A binder at this site on the DUF559 domain-containing protein had to satisfy two kinds of chemistry at once. Its helices, strands and loops presented nonpolar side chains, which favor burial, interspersed with polar groups, which need new hydrogen-bond partners once water is displaced. All structures and effects on binding reported here were computed, and none was measured experimentally.

Target sequence: MKEVDKSTLRQRAKQLRQQSTDAEKHLWYYLRAKRLGYKFKRQVPIGTYIVDFVCLEKRLIIELDGGQHLESKKYDIARTTWLNAHGFKVLRFWNHDVLQQTTSVLEVIMQGLTEPNIENKCGIS

Starting nanobody sequence: QLQLVESGGGLVQAGGSLRLSCTASGSTYSMGWFRQGPGKEREFVAPIYVSSGSTYYADSVKGRFTISRDNAKNTLYLQMNSLKSEDTAVYYCAASYWSGATLLSVWGKGTRVTVSS

Here is the predicted structure of the unmutated complex.
């Protein structure tokens, strides 16, 4: 039989999640419990995509990037374009900036939370 | 839509120096260098924030590499001194830039640096 072992795939997924969890855990500490004044959720499905963090009230998505494998420019562009067309702002930060430039990252997030959202029946973002 | 073009890679002997360049086609929020050695994960080297000029370095290159930027030319530099064999990698320019209210990232195609013993 040539079926892929599901336990091996889950173990590899866990390893990949662990490699990025330090930056995700670090940022979550500042986002959780409405610490910035707004509710954030983690790992939320929006459309066909699962986003790292989202504030639904403000339609703000935060994505973390560690420079890891399997990134495609086409996929990233399509993902962001679709999310923008559906009224979301997307902020993409490097893992090392989340860990080492936390204050600057939080300032950008606060700007995204406090700037007016453009909601539009045409879907223009 | 922002384009990054790297140059300056090549073959150099250990102890030598090399200078990488990366030109952006437009304004950026931040720029930086990453590298990926054979069989290794991509790692950051150093970023520079355009407005403040702030930068920091990965421990493996601190004291040997210097990042700088020519704002008039939208060009990022990485001066690499005292090169070691472990510095052998493809070096990628990366940038963050605003598109409306969305902060995007982009990668260059990379430039190869080989440090021979």
């Amino acid at each position: 039989m040539k079926e892929v072992d599901k336990s091996t795939l889950r173990q590899r997924a866990k390893q990949l999640r662990q490699q990025s969890t330090d930056a995700e855990k670090h940022l979550w500490y500042y986002l959780r419990a409405k610490r910035l004044g707004y509710k954030f959720k983690r790992q939320v499905p929006i459309g066909t995509y699962i986003v790292d963090f989202v504030c639904l009230e403000k339609r703000l998505i935060i994505e973390l990037d560690g420079g890891q494998h399997l990134e495609s420019k086409k996929y990233d562009i399509a993902r962001t374009t679709w999310l923008n067309a559906h009224g979301f702002k997307v902020l993409r930060f490097w893992n090392h900036d989340v860990l080492q430039q936390t204050t600057s990252v939080l300032e950008v997030i606060m700007q995204g939370l406090t700037e007016p959202n453009i909601e539009n029946k045409c879907g223009i973002s | 839509q922002l384009q990054l073009v790297e140059s300056g890679g090549g073959l150099v002997q250990a102890g030598g120096s090399l200078r990488l360049s990366c030109t952006a086609s437009g304004s950026t929020y931040s720029m930086g260098w990453f590298r990926q050695g054979p069989g290794k994960e991509r790692e950051f080297v150093a970023p520079i924030y355009v407005s403040s000029g702030s930068t920091y370095y990965a421990d493996s290159v601190k004291g040997r590499f210097t990042i700088s930027r020519d704002n008039a030319k939208n060009t990022l530099y990485l001066q690499m001194n005292s090169l070691k064999s472990e510095d052998t990698a493809v070096y990628y320019c990366a940038a963050s830039y605003w598109s409306g209210a969305t902060l995007l990232s982009v990668w260059g195609k990379g430039t190869r640096v080989t440090v021979s013993s």

Residues were numbered sequentially along each chain, not by an antibody scheme. Each mutant was made from the parent, the best nanobody up to that point.

Y56->L + W98->F left the nanobody a stronger predicted binder, and this mutant became the parent. L56 lay against target Q100 as the tyrosine had, while the smaller F98 kept target V108 but lost L91. Binder L103 added packing against target R92. These small changes did not clearly explain the gain.

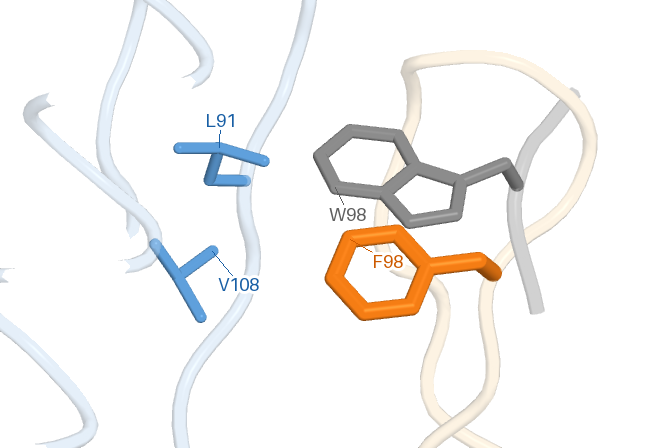
W98->F is shown with target L91 and V108, with the old side chain in gray, the new one in orange and target residues in blue. The close-ups each come from a single predicted structure, whose polar contacts are dashed; some don't hold up in repeat predictions, and the text doesn't count them.

Swapping in Y29->V + F98->W + T102->G was predicted to leave the nanobody a stronger binder of the target, and all three mutations were carried forward. In a shifted pose, W98 contacted target L91, V108, G112 and I118 and hydrogen-bonded to Q111, consistent with an indole's larger surface and NH donor. V29 still touched target V108 but lacked the tyrosine's contacts with target F93 and S104. G102 gave up the threonine's hydrogen bond to target N84 and most of its contact with V90. The better-seated tryptophan may have outweighed these losses, although its effect was not isolated.

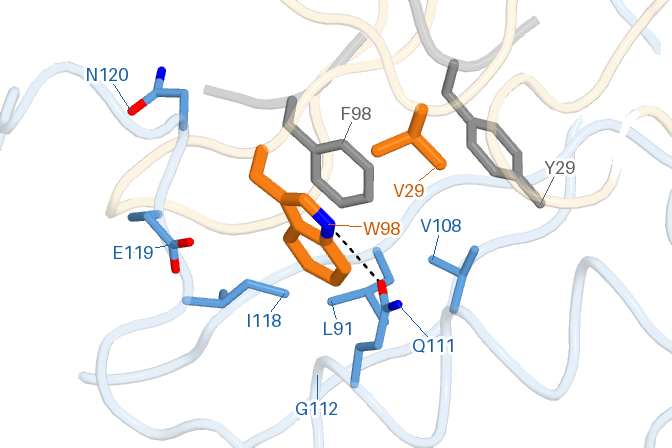
F98->W and Y29->V are shown with target L91, V108, Q111, G112 and I118.

Relative to the parent, A94->G + S105->T made the nanobody a far poorer predicted binder. Binder position 94 only grazed target W94 with either residue, whereas T105 gained a hydrogen bond to target D65 and closer packing with R92 and W94. However, binder V29 and Y49 lost target V108, and binder S52 lost its hydrogen bond to target S104. The local gain apparently came at the expense of these helix contacts.

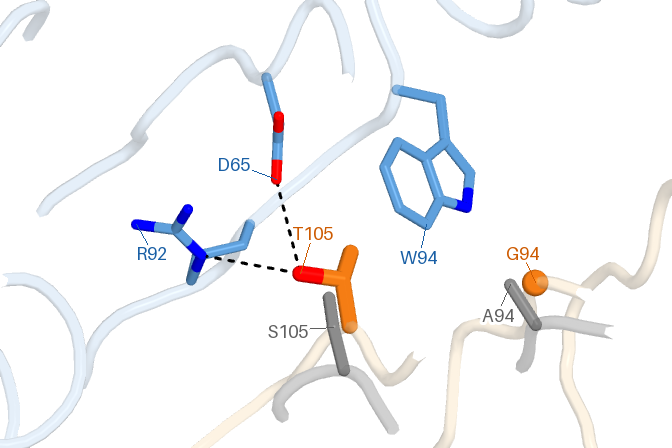
S105->T and A94->G are shown with target D65, R92 and W94.

L103->Y + L104->Q left the nanobody a much weaker binder in the model. Like the leucine, Y103 paired its backbone with target V90 and R92 and rested against L91, F93 and V108. Binder position 104 remained marginal to target T80. The same helix contacts were lost, suggesting that the bulkier ring fitted only by displacing other parts of the nanobody.

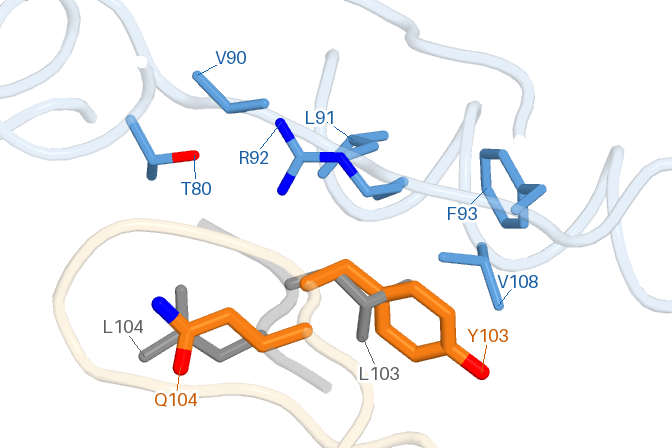
L103->Y and L104->Q are shown with target T80, V90 to F93 and V108.

Swapping in L56->Y + L103->Y gave a weaker predicted binder of the target. Y56 kept the leucine's contacts with target Q100 and Q101 and added hydrogen bonds to H96 and D97, while Y103 preserved the strand pairing. Binder V29 and Y49 again lost target V108, and binder P47 lost target H96. The new hydrogen bonds evidently did not compensate.

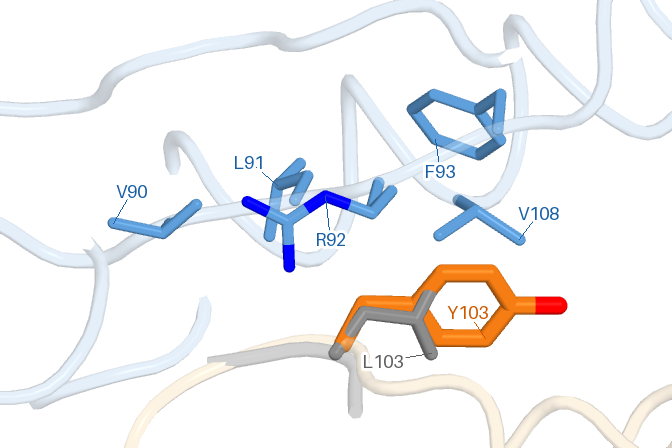
L103->Y is shown with target V90 to F93 and V108.

Compared with the parent, L56->Y + W98->F was predicted to make a far poorer binder. Y56 touched only target Q100. F98 retained target V108 but lost L91, G112, I118 and the hydrogen bond to Q111, which a phenyl ring cannot supply. Phenylalanine had been tolerated in the first mutant, perhaps because the tryptophan then had less contact to lose.

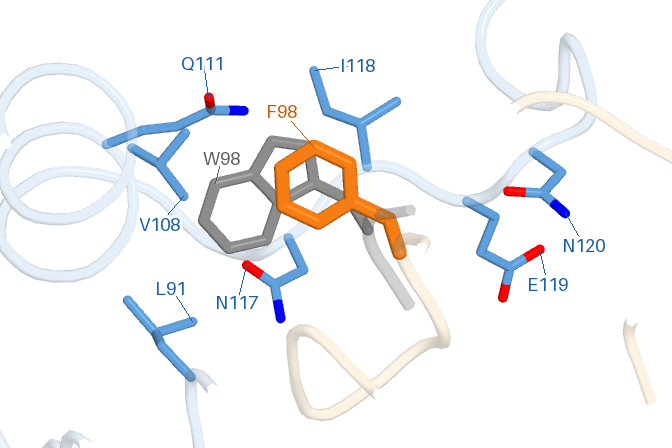
W98->F is shown with target L91, V108, Q111 and N117 to N120.

Y49->N + W98->M left the nanobody a much weaker predicted binder. Y49 had spanned target D97, Q101, S104 and V108, but in the shifted pose N49 reached only Q101. M98 merely brushed target V108. Both mutations removed broad aromatic surfaces, which new hydrogen bonds from binder S30 and S52 seemed unable to replace.

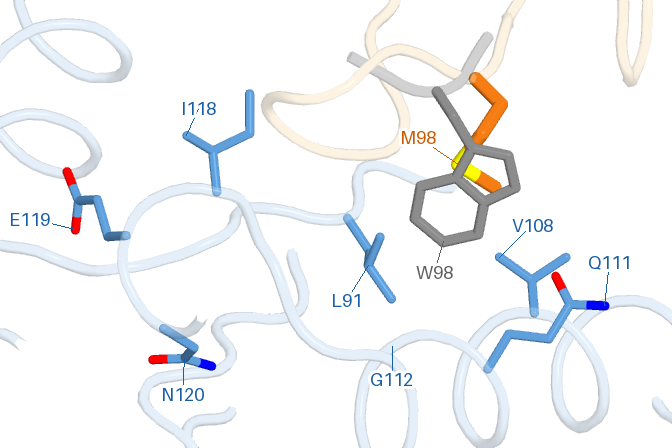
W98->M is shown with target L91, V108, Q111, G112 and I118.

Introducing V29->N + P47->Y + A101->G left a weaker binder of the target, as computed. Y47 kept the proline's contact with target H96 and added packing and a hydrogen bond with target W94. G101 retained the alanine's backbone bonds to target N84 and V90. Polar N29, however, found no stable partner, and as the pose moved, binder Y49 and S52 lost their hold on target V108 and S104. Asparagine probably suited this nonpolar spot less well than valine.

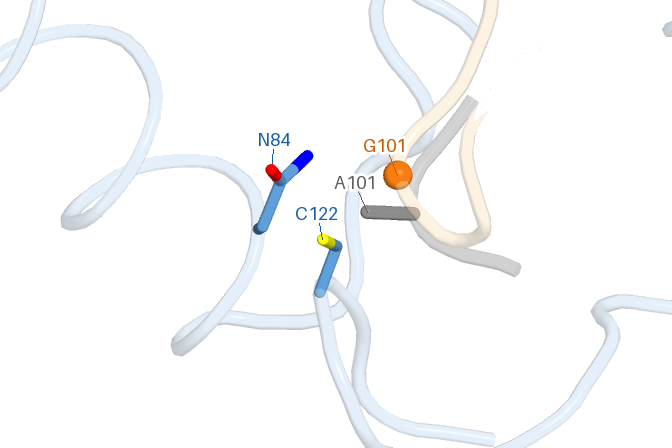
A101->G is shown with target N84 and C122.

Relative to the parent, Y49->T + L103->A made a far poorer predicted binder. No reliable pose was obtained, so new contacts could not be assigned. Both mutations shortened side chains that had covered target V108 and its neighbors, making lost nonpolar burial a plausible cause.

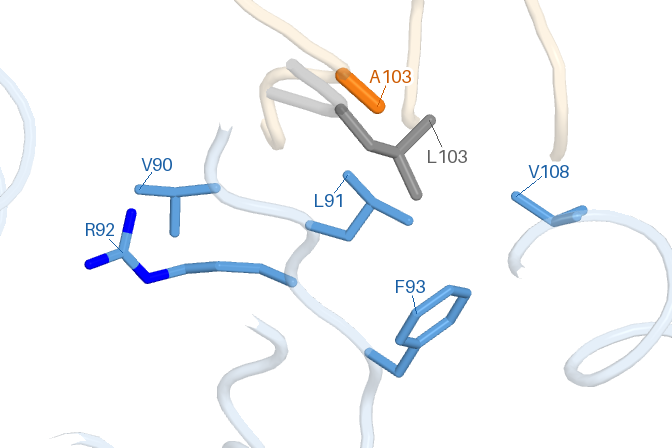
L103->A is shown with target V90 to F93 and V108, with the mutant laid onto the parent's pose.

L56->H + G102->W left the nanobody a much weaker binder by prediction, and the complex could not be modelled with confidence. In the parent, L56 had rested on target Q100 and Q101, and G102 had skirted target K89, V90 and L91. An indole so near the paired strands may have lacked room.

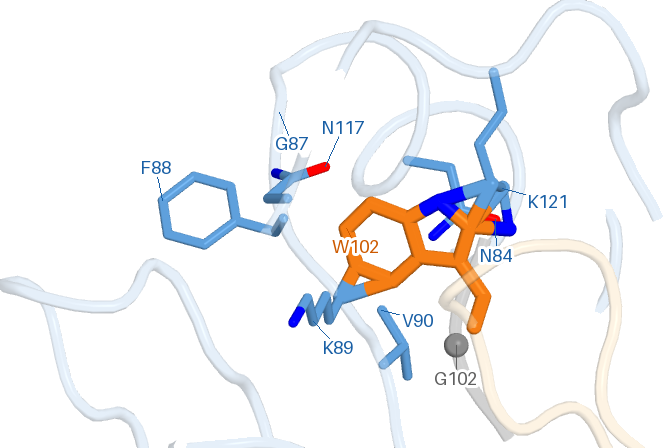
G102->W is shown with target N84 and G87 to V90.

Swapping in S54->D + G102->I was expected to leave a much weaker binder of the target, again with an uncertain pose. D54 put a charge where serine had hydrogen-bonded to target Q101, and I102 put a branched nonpolar group beside the target strand. Either could have been responsible.

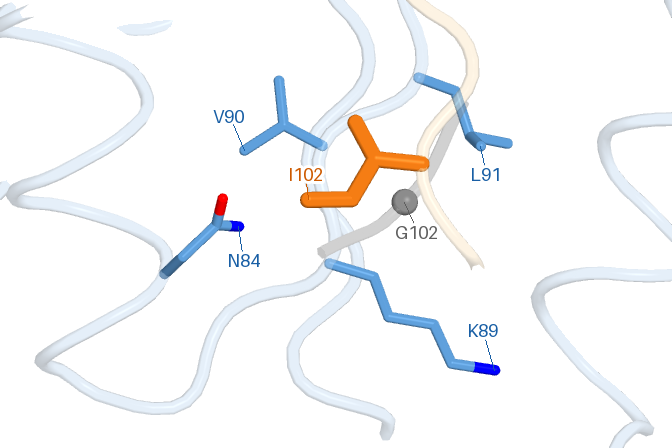
G102->I is shown with target N84, K89, V90 and L91.

Against the parent, A101->G + L103->Y made the nanobody a far poorer modelled binder. Both positions kept their contacts, but binder V29 and Y49 lost target V108, and binder P47 lost target H96. Every mutant carrying Y103 thus lost the same packing on V108, which implicated the tyrosine without isolating it.

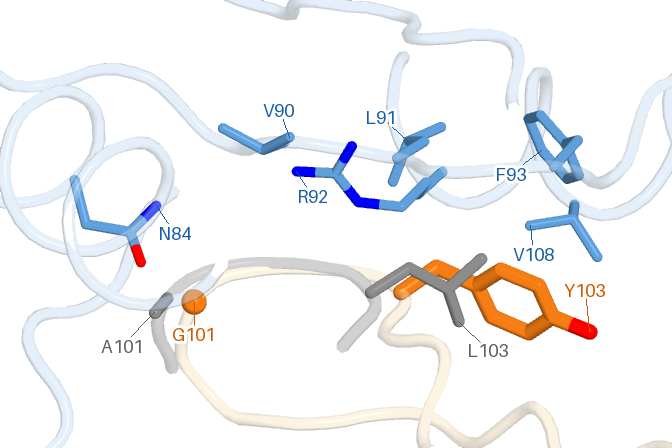
L103->Y and A101->G are shown with target N84, V90 to F93 and V108.

A101->G + G102->N left the nanobody a stronger predicted binder, and both mutations entered the parent. Where glycine had made little contact, N102 hydrogen-bonded to target N84 and the V90 backbone. G101 traded the alanine's bonds to those residues for backbone pairing with target I118. Binder S27 gained hydrogen bonds to target N120 and K121, and binder W98 paired its backbone with N120. The short amide may have taken over the polar site, freeing the flexible glycine to engage the target's C-terminal loop.

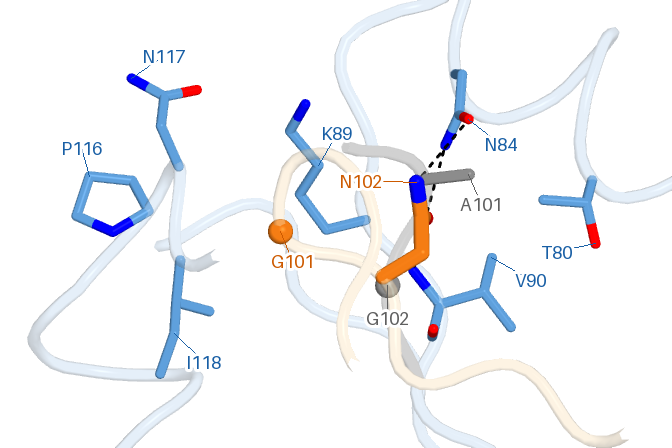
A101->G and G102->N are shown with target N84, V90 and P116 to I118, with the preceding nanobody laid onto the mutant's pose.

Swapping in T55->Y + W98->S was predicted to leave a much weaker binder of the target. Neither new residue held a lasting contact, and the pose shifted. The backbone bond from binder T55 to target Q101 disappeared, as did the tryptophan's packing across target L91, V108, Q111, G112 and I118 to N120. Serine was presumably too small to bridge strand, helix and loop.

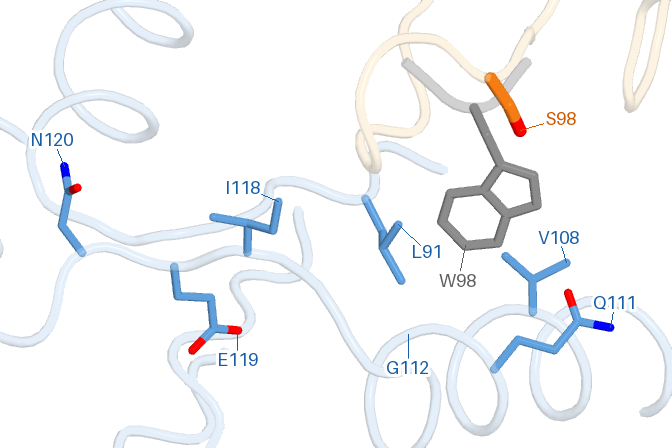
W98->S is shown with target L91, V108, Q111, G112 and I118 to N120.

Relative to the parent, S54->N + T55->L made the nanobody a poorer predicted binder. N54 preserved the serine's hydrogen bond to target Q101, but L55 lost the backbone bond to that residue. The pose changed, and binder S27 lost bonds to target N120 and K121 while binder V29 left target V108. This edge of the interface may therefore have helped orient the whole nanobody.

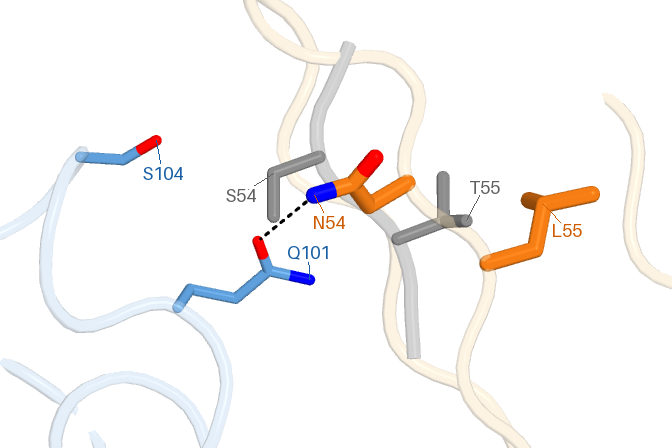
S54->N and T55->L are shown with target Q101 and S104.

S27->W + N102->E left a much weaker predicted binder, with no dependable pose. Both mutations replaced small hydrogen-bonding residues: S27 had engaged target N120 and K121, and N102 target N84 and V90. Tryptophan may have crowded the loop, while glutamate, longer and charged, lacked the amide's hydrogen-bond donor.

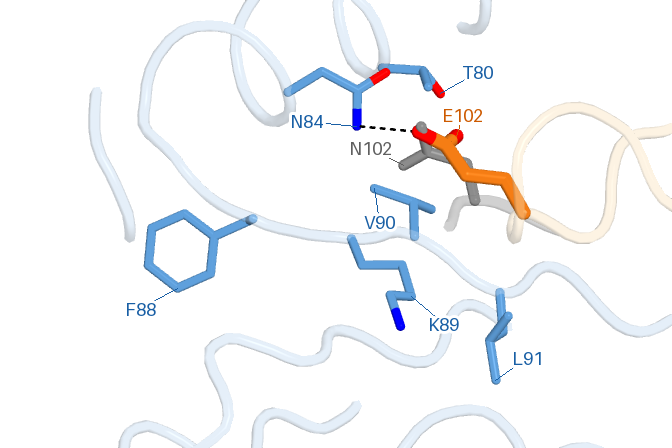
N102->E is shown with target T80, N84 and F88 to L91.

The best design overall was the A101->G + G102->N mutant. It differed from the starting nanobody by Y29->V + Y56->L + A101->G + T102->N, had a confidently modelled interface and was predicted to bind far better.

Final nanobody sequence: QLQLVESGGGLVQAGGSLRLSCTASGSTVSMGWFRQGPGKEREFVAPIYVSSGSTLYADSVKGRFTISRDNAKNTLYLQMNSLKSEDTAVYYCAASYWSGGNLLSVWGKGTRVTVSS

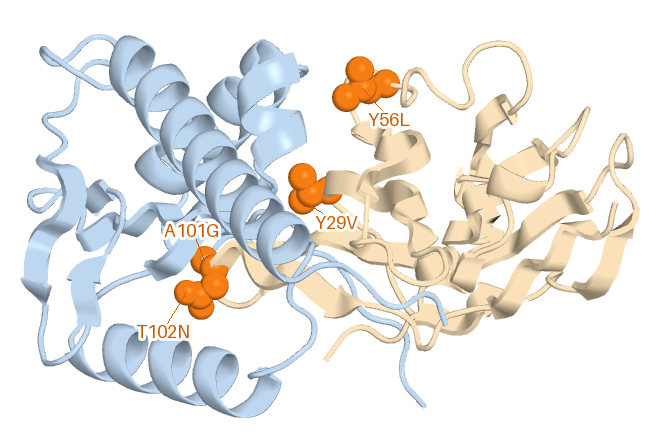
The whole final complex is shown with the target in pale blue, the nanobody in pale orange and side chains that differ from the start as orange spheres.

Since mutations were always combined, preferences at single positions remained inferences. The predictions favored a nonpolar core around target L91, F93 and V108, supplied by tryptophan at binder position 98 and leucine at 103, with tyrosine at 49 and valine at 29 alongside. Backbone pairing held binder L103 to target V90 and R92, binder F34, F44 and W107 covered target W94 and H96, and binder L56 lay on target Q100 and Q101. Around this core, the favored binder residues were small and neutral: glycine at 101 together with asparagine at 102, serines at 27, 52 and 54, and threonine at 55. The predictions disfavored mutants that shrank binder Y49, L103 or a well-seated W98, placed tyrosine at 103, put bulk or negative charge at 102, or gained peripheral hydrogen bonds while losing contact with target V108.